Mutating a nanobody against a phage gp6-like head-tail connector protein

The target is a phage gp6-like head-tail connector protein: MLEKIKLALRIDDDSLDEEIQDSIDAAKADLKLSGVVESKIVETDPLIIRAIKTFCKCEFSTDDKESERYKDSYEMIKNHLTLSIDYTTEVTL

The starting nanobody, numbered sequentially rather than by an antibody scheme: QLQLVESGGGLVQAGGSMRLSCAASRNIINYVVGWHRQAPGKQRELVAKIMKHFTSYADSVKGRFTISRDNTKNTVYLQMNSLKVEDTAVYYCAAVDTSTLDEYWGQGTQVTVSS

Here is the predicted structure of the unmutated complex.
């Protein structure tokens, strides 16, 4: 996950790795608080990747208007996830 | 183990205001904290959340409710203004640890809005 986010942010060194990982962890916790079940917060799921990527773009943006657009996009993705039975119900094998 | 204790609920007239408090047993800076509510016979809904860098609200409470945090008191507040009868519910404080994804809940506090 970290490397995918670094690529999306156009960061090619490791000076921000801890801050980026903290942002990834916060995004996952926010999804869980909002009703996405933990078993569906999977780093290989394209929608989860997109949610985390969009959240991190919001947090690392230096332009207030750009940051607000990413926040709105993140909330839209999250609302889609929380309205989906695929992401809000536990399927245990 | 994190303990969360809600307080500040009670009876209020429509159009009134009320502030809920969620006291945590330790520092909550690395948690995502939110307020959920559940009315009788309804599903629980997230109404507000706060994390290190932003807040968000359910559409039904935007402009009326404000979430805030006092890190010196390990406390999260929900300021509820312009209360409506449909805001009547049990309000729960919840927190998710960002490092473990462990989830913690308070006991809930009843808010009753009378017309």
């Amino acid at each position: 996950m970290l490397e995918k986010i670094k690529l999306a942010l156009r960061i090619d060194d490791d000076s921000l790795d801890e801050e980026i990982q903290d942002s990834i962890d916060a995004a996952k916790a926010d999804l869980k608080l909002s009703g996405v079940v933990e078993s569906k917060i999977v780093e290989t799921d394209p929608l989860i990747i997109r949610a985390i990527k969009t959240f991190c773009k919001c947090e690392f943006s230096t332009d207030d208007k750009e940051s607000e657009r990413y926040k709105d996009s993140y909330e839209m993705i999250k609302n889609h996830l929380t309205l989906s039975i695929d992401y809000t119900t536990e399927v245990t094998l | 183990q994190l303990q969360l204790v809600e307080s500040g609920g009670g009876l209020v007239q429509a159009g009134g205001s009320m502030r809920l408090s969620c006291a945590a047993s330790r520092n909550i800076i690395n948690y995502v904290v939110g307020w959920h509510r559940q009315a009788p016979g309804k599903q629980r809904e997230l109404v507000a959340k706060i994390m290190k860098h932003f807040t968000s609200y359910a559409d039904s409470v935007k402009g009326r409710f404000t979430i805030s945090r006092d890190n010196t008191k390990n406390t999260v507040y929900l300021q509820m203004n312009s209360l409506k009868v449909e805001d009547t519910a049990v309000y729960y404080c919840a927190a998710v640890d960002t490092s473990t994804l462990d989830e913690y809940w308070g006991q809930g506090t009843q808010v009753t809005v009378s017309s």

All structures and binding effects described here are predicted by computation, not measured in the laboratory.

1. Variant V96W/E103W is predicted to lower affinity sharply. In the starting binder's CDR3, Val96 rests against target Ala29, Lys32 and Leu33, and Glu103 against Lys32. With both tryptophans, no reliable binding pose emerges. Their bulk probably crowds this helix, though neither can be blamed individually.

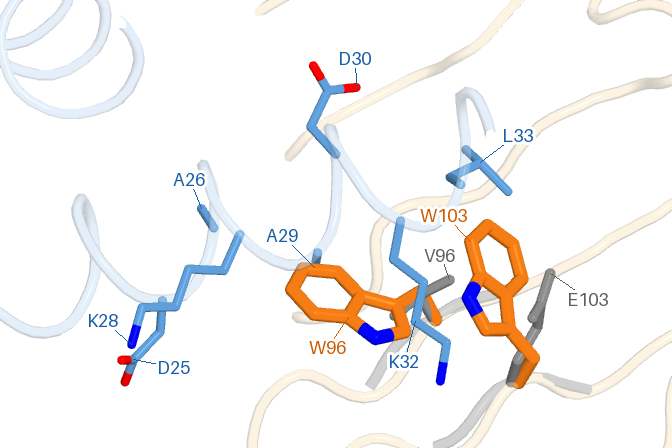
V96W and E103W overlaid on the earlier pose near target Ala29, Lys32 and Leu33, with old side chains gray, new ones orange and target residues blue. These views use one predicted model apiece and draw its polar contacts as dashes; the description keeps to bonds found in a majority of the models.

2. For F54M, the computed verdict is that it stabilizes binding, making this the incumbent. In CDR2, Phe54 lies against target Phe55, Lys71 and Tyr74. Methionine gives up Tyr74, and binder His53 stops packing against target Glu59. These losses don't explain the gain, but perhaps a flexible side chain fits more comfortably than a ring.

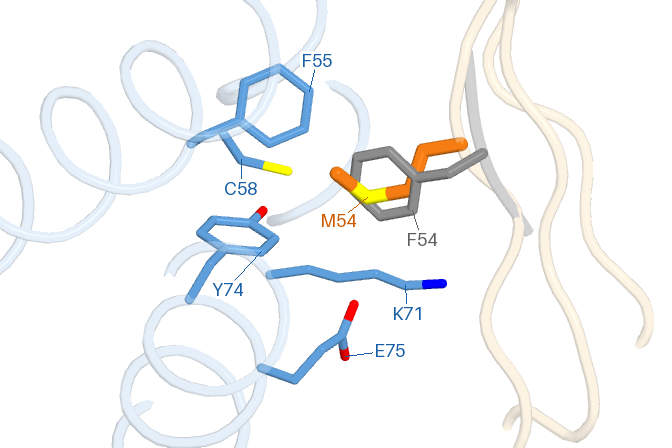
F54M with target Phe55, Lys71 and Tyr74.

3. M51D/T55S/E103N, applied to this binder, yields a much looser predicted complex. Binder Met51 contacts target Asp30 and Phe55, whereas aspartate loses both and puts a negative charge near target Glu59, a plausible penalty. Binder Ser55 keeps the backbone hydrogen bond to target Lys71, while Asn103 only grazes target Lys32. A new salt bridge from binder Lys52 to target Asp22 does not compensate.

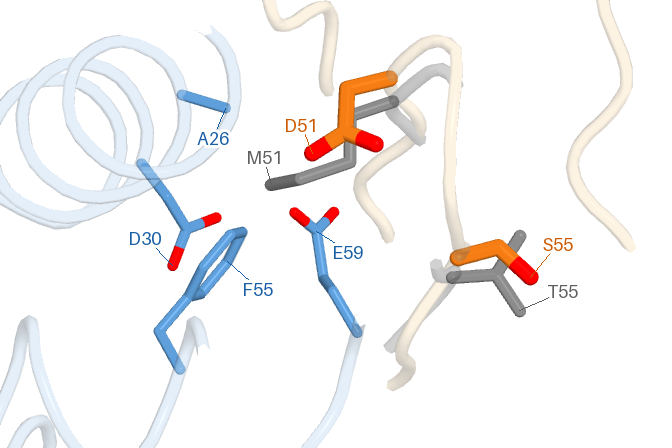
M51D and T55S with target Asp30, Phe55 and Glu59.

4. The predicted change in binding for T55D/S56M/V96A is a large decrease. Binder Asp55 adds a salt bridge to target Lys71, and Met56 trades serine's hydrogen bond to target Glu75 for packing against Phe55, Tyr74 and Glu75. However, binder Ala96 no longer reaches target Lys32, and framework Leu46 leaves target Leu33 and Ser34. Those losses may outweigh the new contacts.

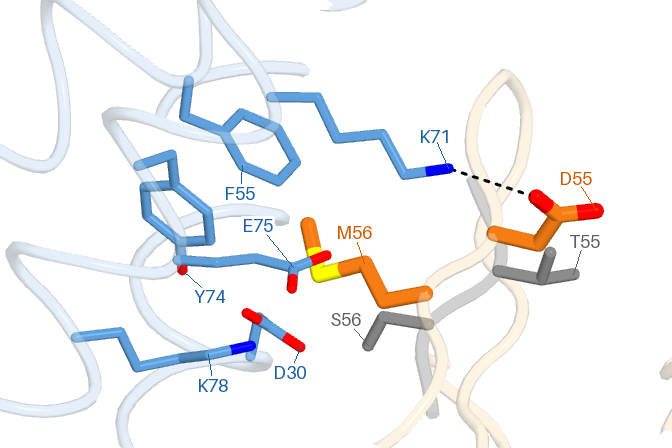
S56M and T55D with target Phe55, Lys71, Tyr74 and Glu75.

5. What H53K is expected to do to binding is weaken it. The incumbent's His53 hydrogen-bonds to target Glu59. Lysine bonds to that residue's backbone without forming a salt bridge, so the added charge apparently earns little. Binder Met54 also picks up target Cys58.

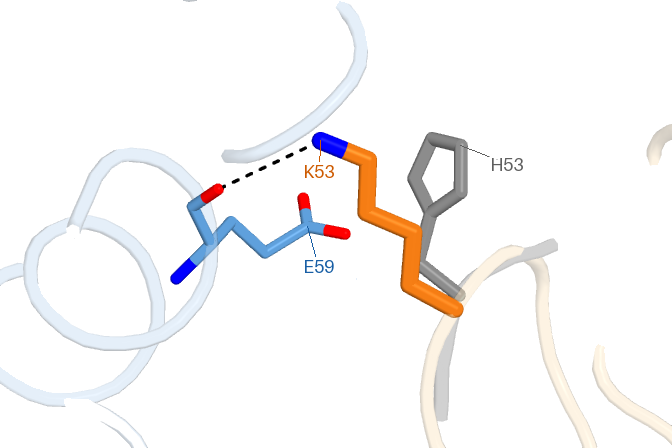
H53K beside target Glu59.

6. In terms of predicted binding, V32I is a long step backward from the incumbent. Either side chain at this CDR1 position meets target Ala29, Asp30 and Leu33. Elsewhere, binder Met51, Ser56 and Thr98 lose their respective contacts with target Asp30, Glu75 and Asp25, suggesting that one extra carbon disturbs how the nanobody sits.

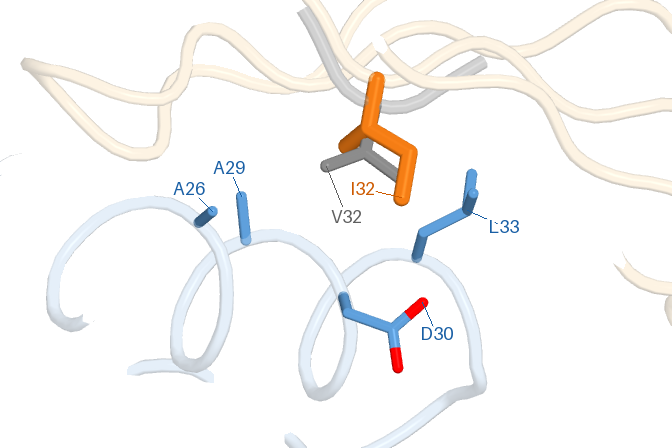
V32I with target Ala29, Asp30 and Leu33.

7. Variant S56G/D97S is modelled as affinity-enhancing, and both mutations carry forward. Glycine removes binder Ser56's hydrogen bond to target Glu75, while CDR3 position 97 only skims target Ala29 before and after. The contacts leave this improvement unexplained.

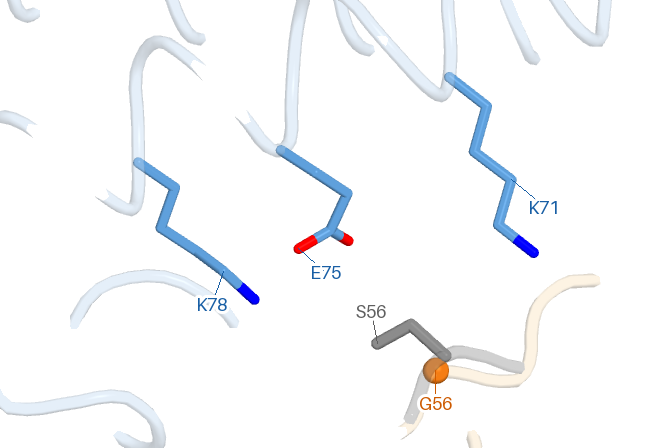
S56G with target Lys71, Glu75 and Lys78.

8. The verdict on V32H/T55Q/L101Q is a strong predicted destabilization of binding. The incumbent's Val32 sits on target Ala29, Asp30 and Leu33, and its Thr55 makes the backbone bond to target Lys71. Binder Leu101 lies along target Lys28, Ala29 and Glu38, with a backbone hydrogen bond to Lys32. The variant cannot be placed reliably, possibly because polar groups replace two aliphatic side chains around target Ala29.

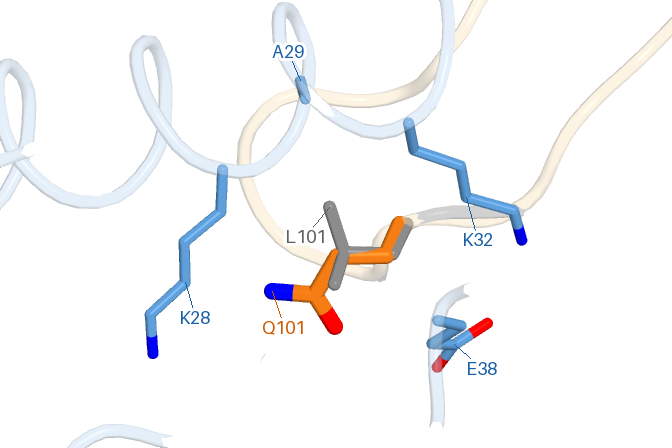
L101Q overlaid on the earlier pose, with target Lys28, Ala29, Lys32 and Glu38.

9. Applying G34Y/K49Y/V96W gives what is predicted to be a far looser binder. It removes binder Lys49's salt bridges to target Asp30 and Glu75, and puts large rings in place of binder Gly34 and Val96, both beside target Leu33. No convincing pose remains, and both crowding and lost charge pairing could contribute.

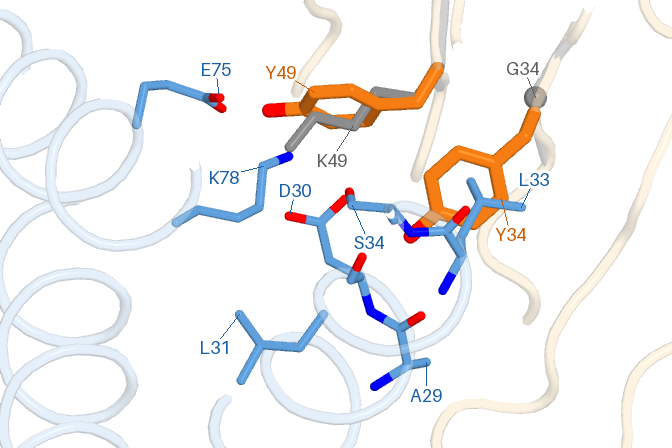
K49Y and G34Y overlaid on the earlier pose, with target Asp30, Leu33 and Glu75.

10. With H53K/E103L, computed binding decreases. Binder His53 only brushes target Glu59 in this incumbent, and lysine finds no lasting partner. Binder Leu103 keeps little of glutamate's contact with target Lys32. The result agrees with H53K alone, leaving the leucine's effect unclear.

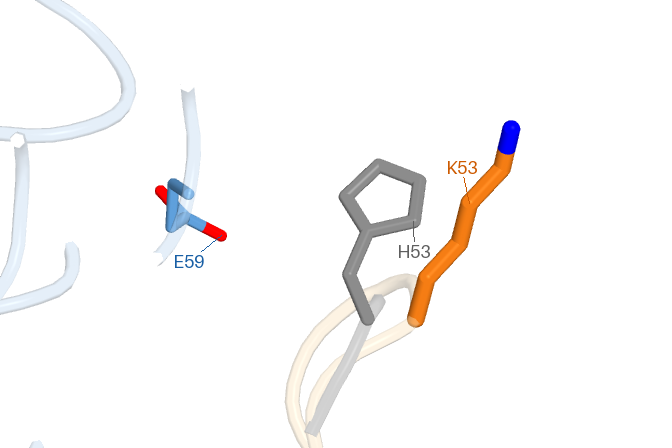
H53K with target Glu59.

11. What M51I/E103R does to predicted binding is weaken it greatly. Binder Ile51 keeps target Phe55 but exchanges Asp30 for Ala26, and binder Arg103 still lies against target Lys32. Awkward branching at 51 or positive charge near that lysine might be responsible, but the contacts don't settle it.

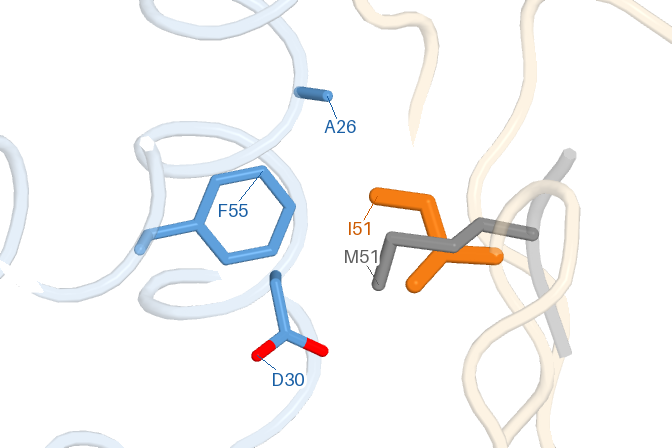
M51I with target Ala26, Asp30 and Phe55.

12. In terms of modelled binding, K49R/M51G/E103L improves on the incumbent and replaces it. Binder Arg49 keeps the salt bridges to target Asp30 and Glu75, remains near the like-charged Lys78, and now reaches Leu33, which binder Val32 releases. Binder Gly51 has no steady contact, Leu103 grazes target Lys32, and His53 settles against target Glu59. Glycine may make room for the arginine, but no single mutation can be credited.

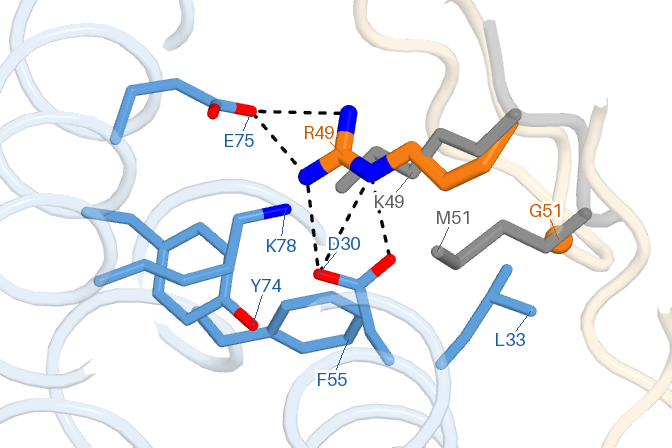
K49R and M51G with target Asp30, Leu33, Phe55 and Glu75.

13. Variant G34K is predicted to be severely affinity-lowering. Binder Gly34 makes only glancing contact with target Leu33, yet lysine leaves no dependable pose. There is probably no room for a long, charged side chain beside that leucine.

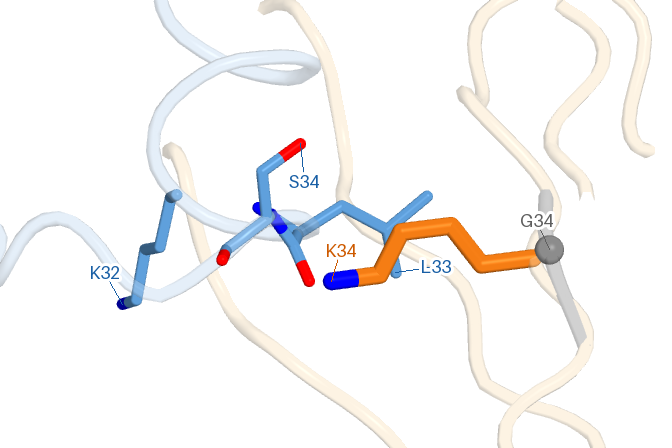
G34K overlaid on the earlier pose, with target Lys32, Leu33 and Ser34.

14. For A94Y, the computed verdict is heavily destabilized binding. Ala94, at the base of CDR3, likewise just reaches target Leu33, and the tyrosine variant finds no credible pose. The alanine's value may lie in the space it leaves.

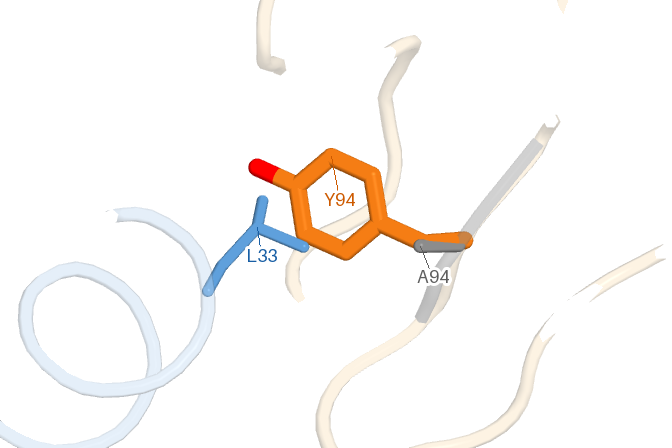
A94Y overlaid on the earlier pose, with target Leu33.

15. T55E yields a binder predicted to be about equivalent to the incumbent, and is not kept. The backbone hydrogen bond to target Lys71 persists and no salt bridge appears, consistent with a contact that depends little on the side chain.

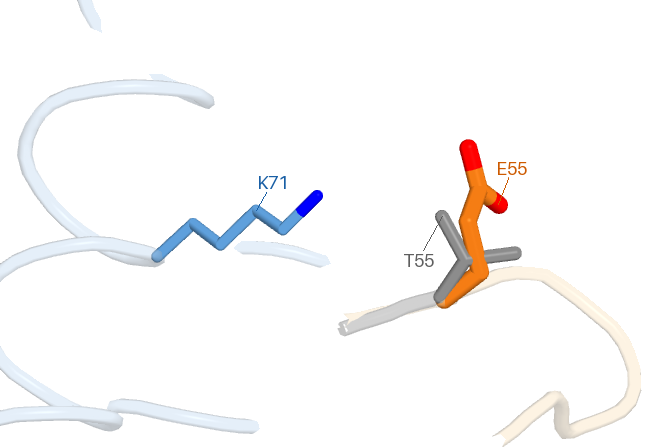
T55E beside target Lys71.

16. The expected change in binding for R49K/G56I/A94V is a steep decrease. The incumbent's Arg49 engages target Asp30, Leu33 and Glu75, while its Gly56 and Ala94 lightly touch target Glu75 and Leu33, respectively. The variant has no trustworthy pose. Since lysine serves at 49 in earlier designs, added bulk at 56 or 94 seems the likelier cause, though the mutations are not separated.

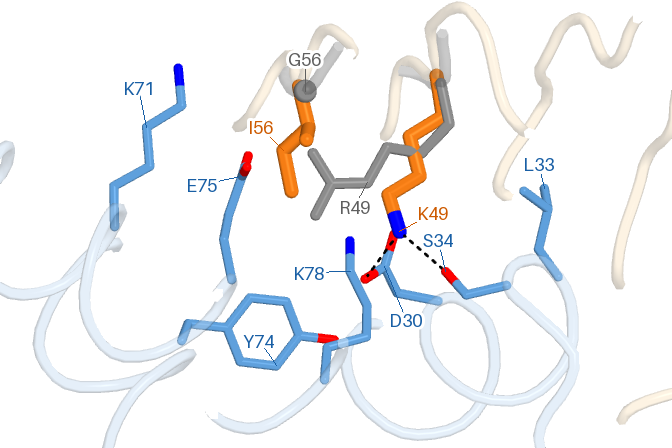
R49K and G56I with target Asp30, Leu33 and Glu75.

The best design is variant 12, which carries K49R, M51G, F54M, S56G, D97S and E103L. Its interface is confidently modelled, and it is predicted to bind far better than the starting nanobody: QLQLVESGGGLVQAGGSMRLSCAASRNIINYVVGWHRQAPGKQRELVARIGKHMTGYADSVKGRFTISRDNTKNTVYLQMNSLKVEDTAVYYCAAVSTSTLDLYWGQGTQVTVSS

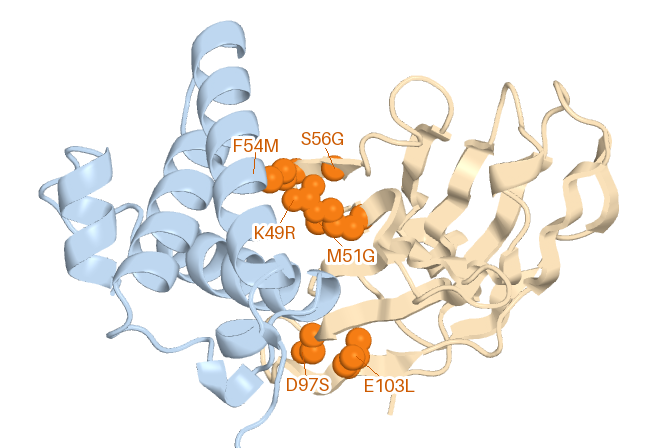
The final complex, with the target pale blue, the binder pale orange and side chains that differ from the start as orange spheres.

The predictions favor a binder that covers the target helix around Ala29 and Leu33 with modest aliphatic side chains: Val32, Val96 and Leu101. Framework His36 and Leu46 also enclose target Leu33, the histidine hydrogen-bonding to its backbone, while binder Thr98 covers target Asp25 and Ala26. Binder positions 34 and 94 appear to need small residues despite making little contact.

In CDR2, they favor a positive residue at 49 bridging target Asp30 and Glu75, best seen as arginine alongside glycines at 51 and 56. Methionine is preferred to phenylalanine at 54, against target Phe55 and Cys58, and histidine to lysine at 53. Binder position 55 holds target Lys71 through a backbone bond and accepts threonine or glutamate. The predictions argue against added bulk around target Leu33 and, less certainly because those mutations come in groups, against aspartate or isoleucine at binder position 51 and polar replacements at 32 or 101.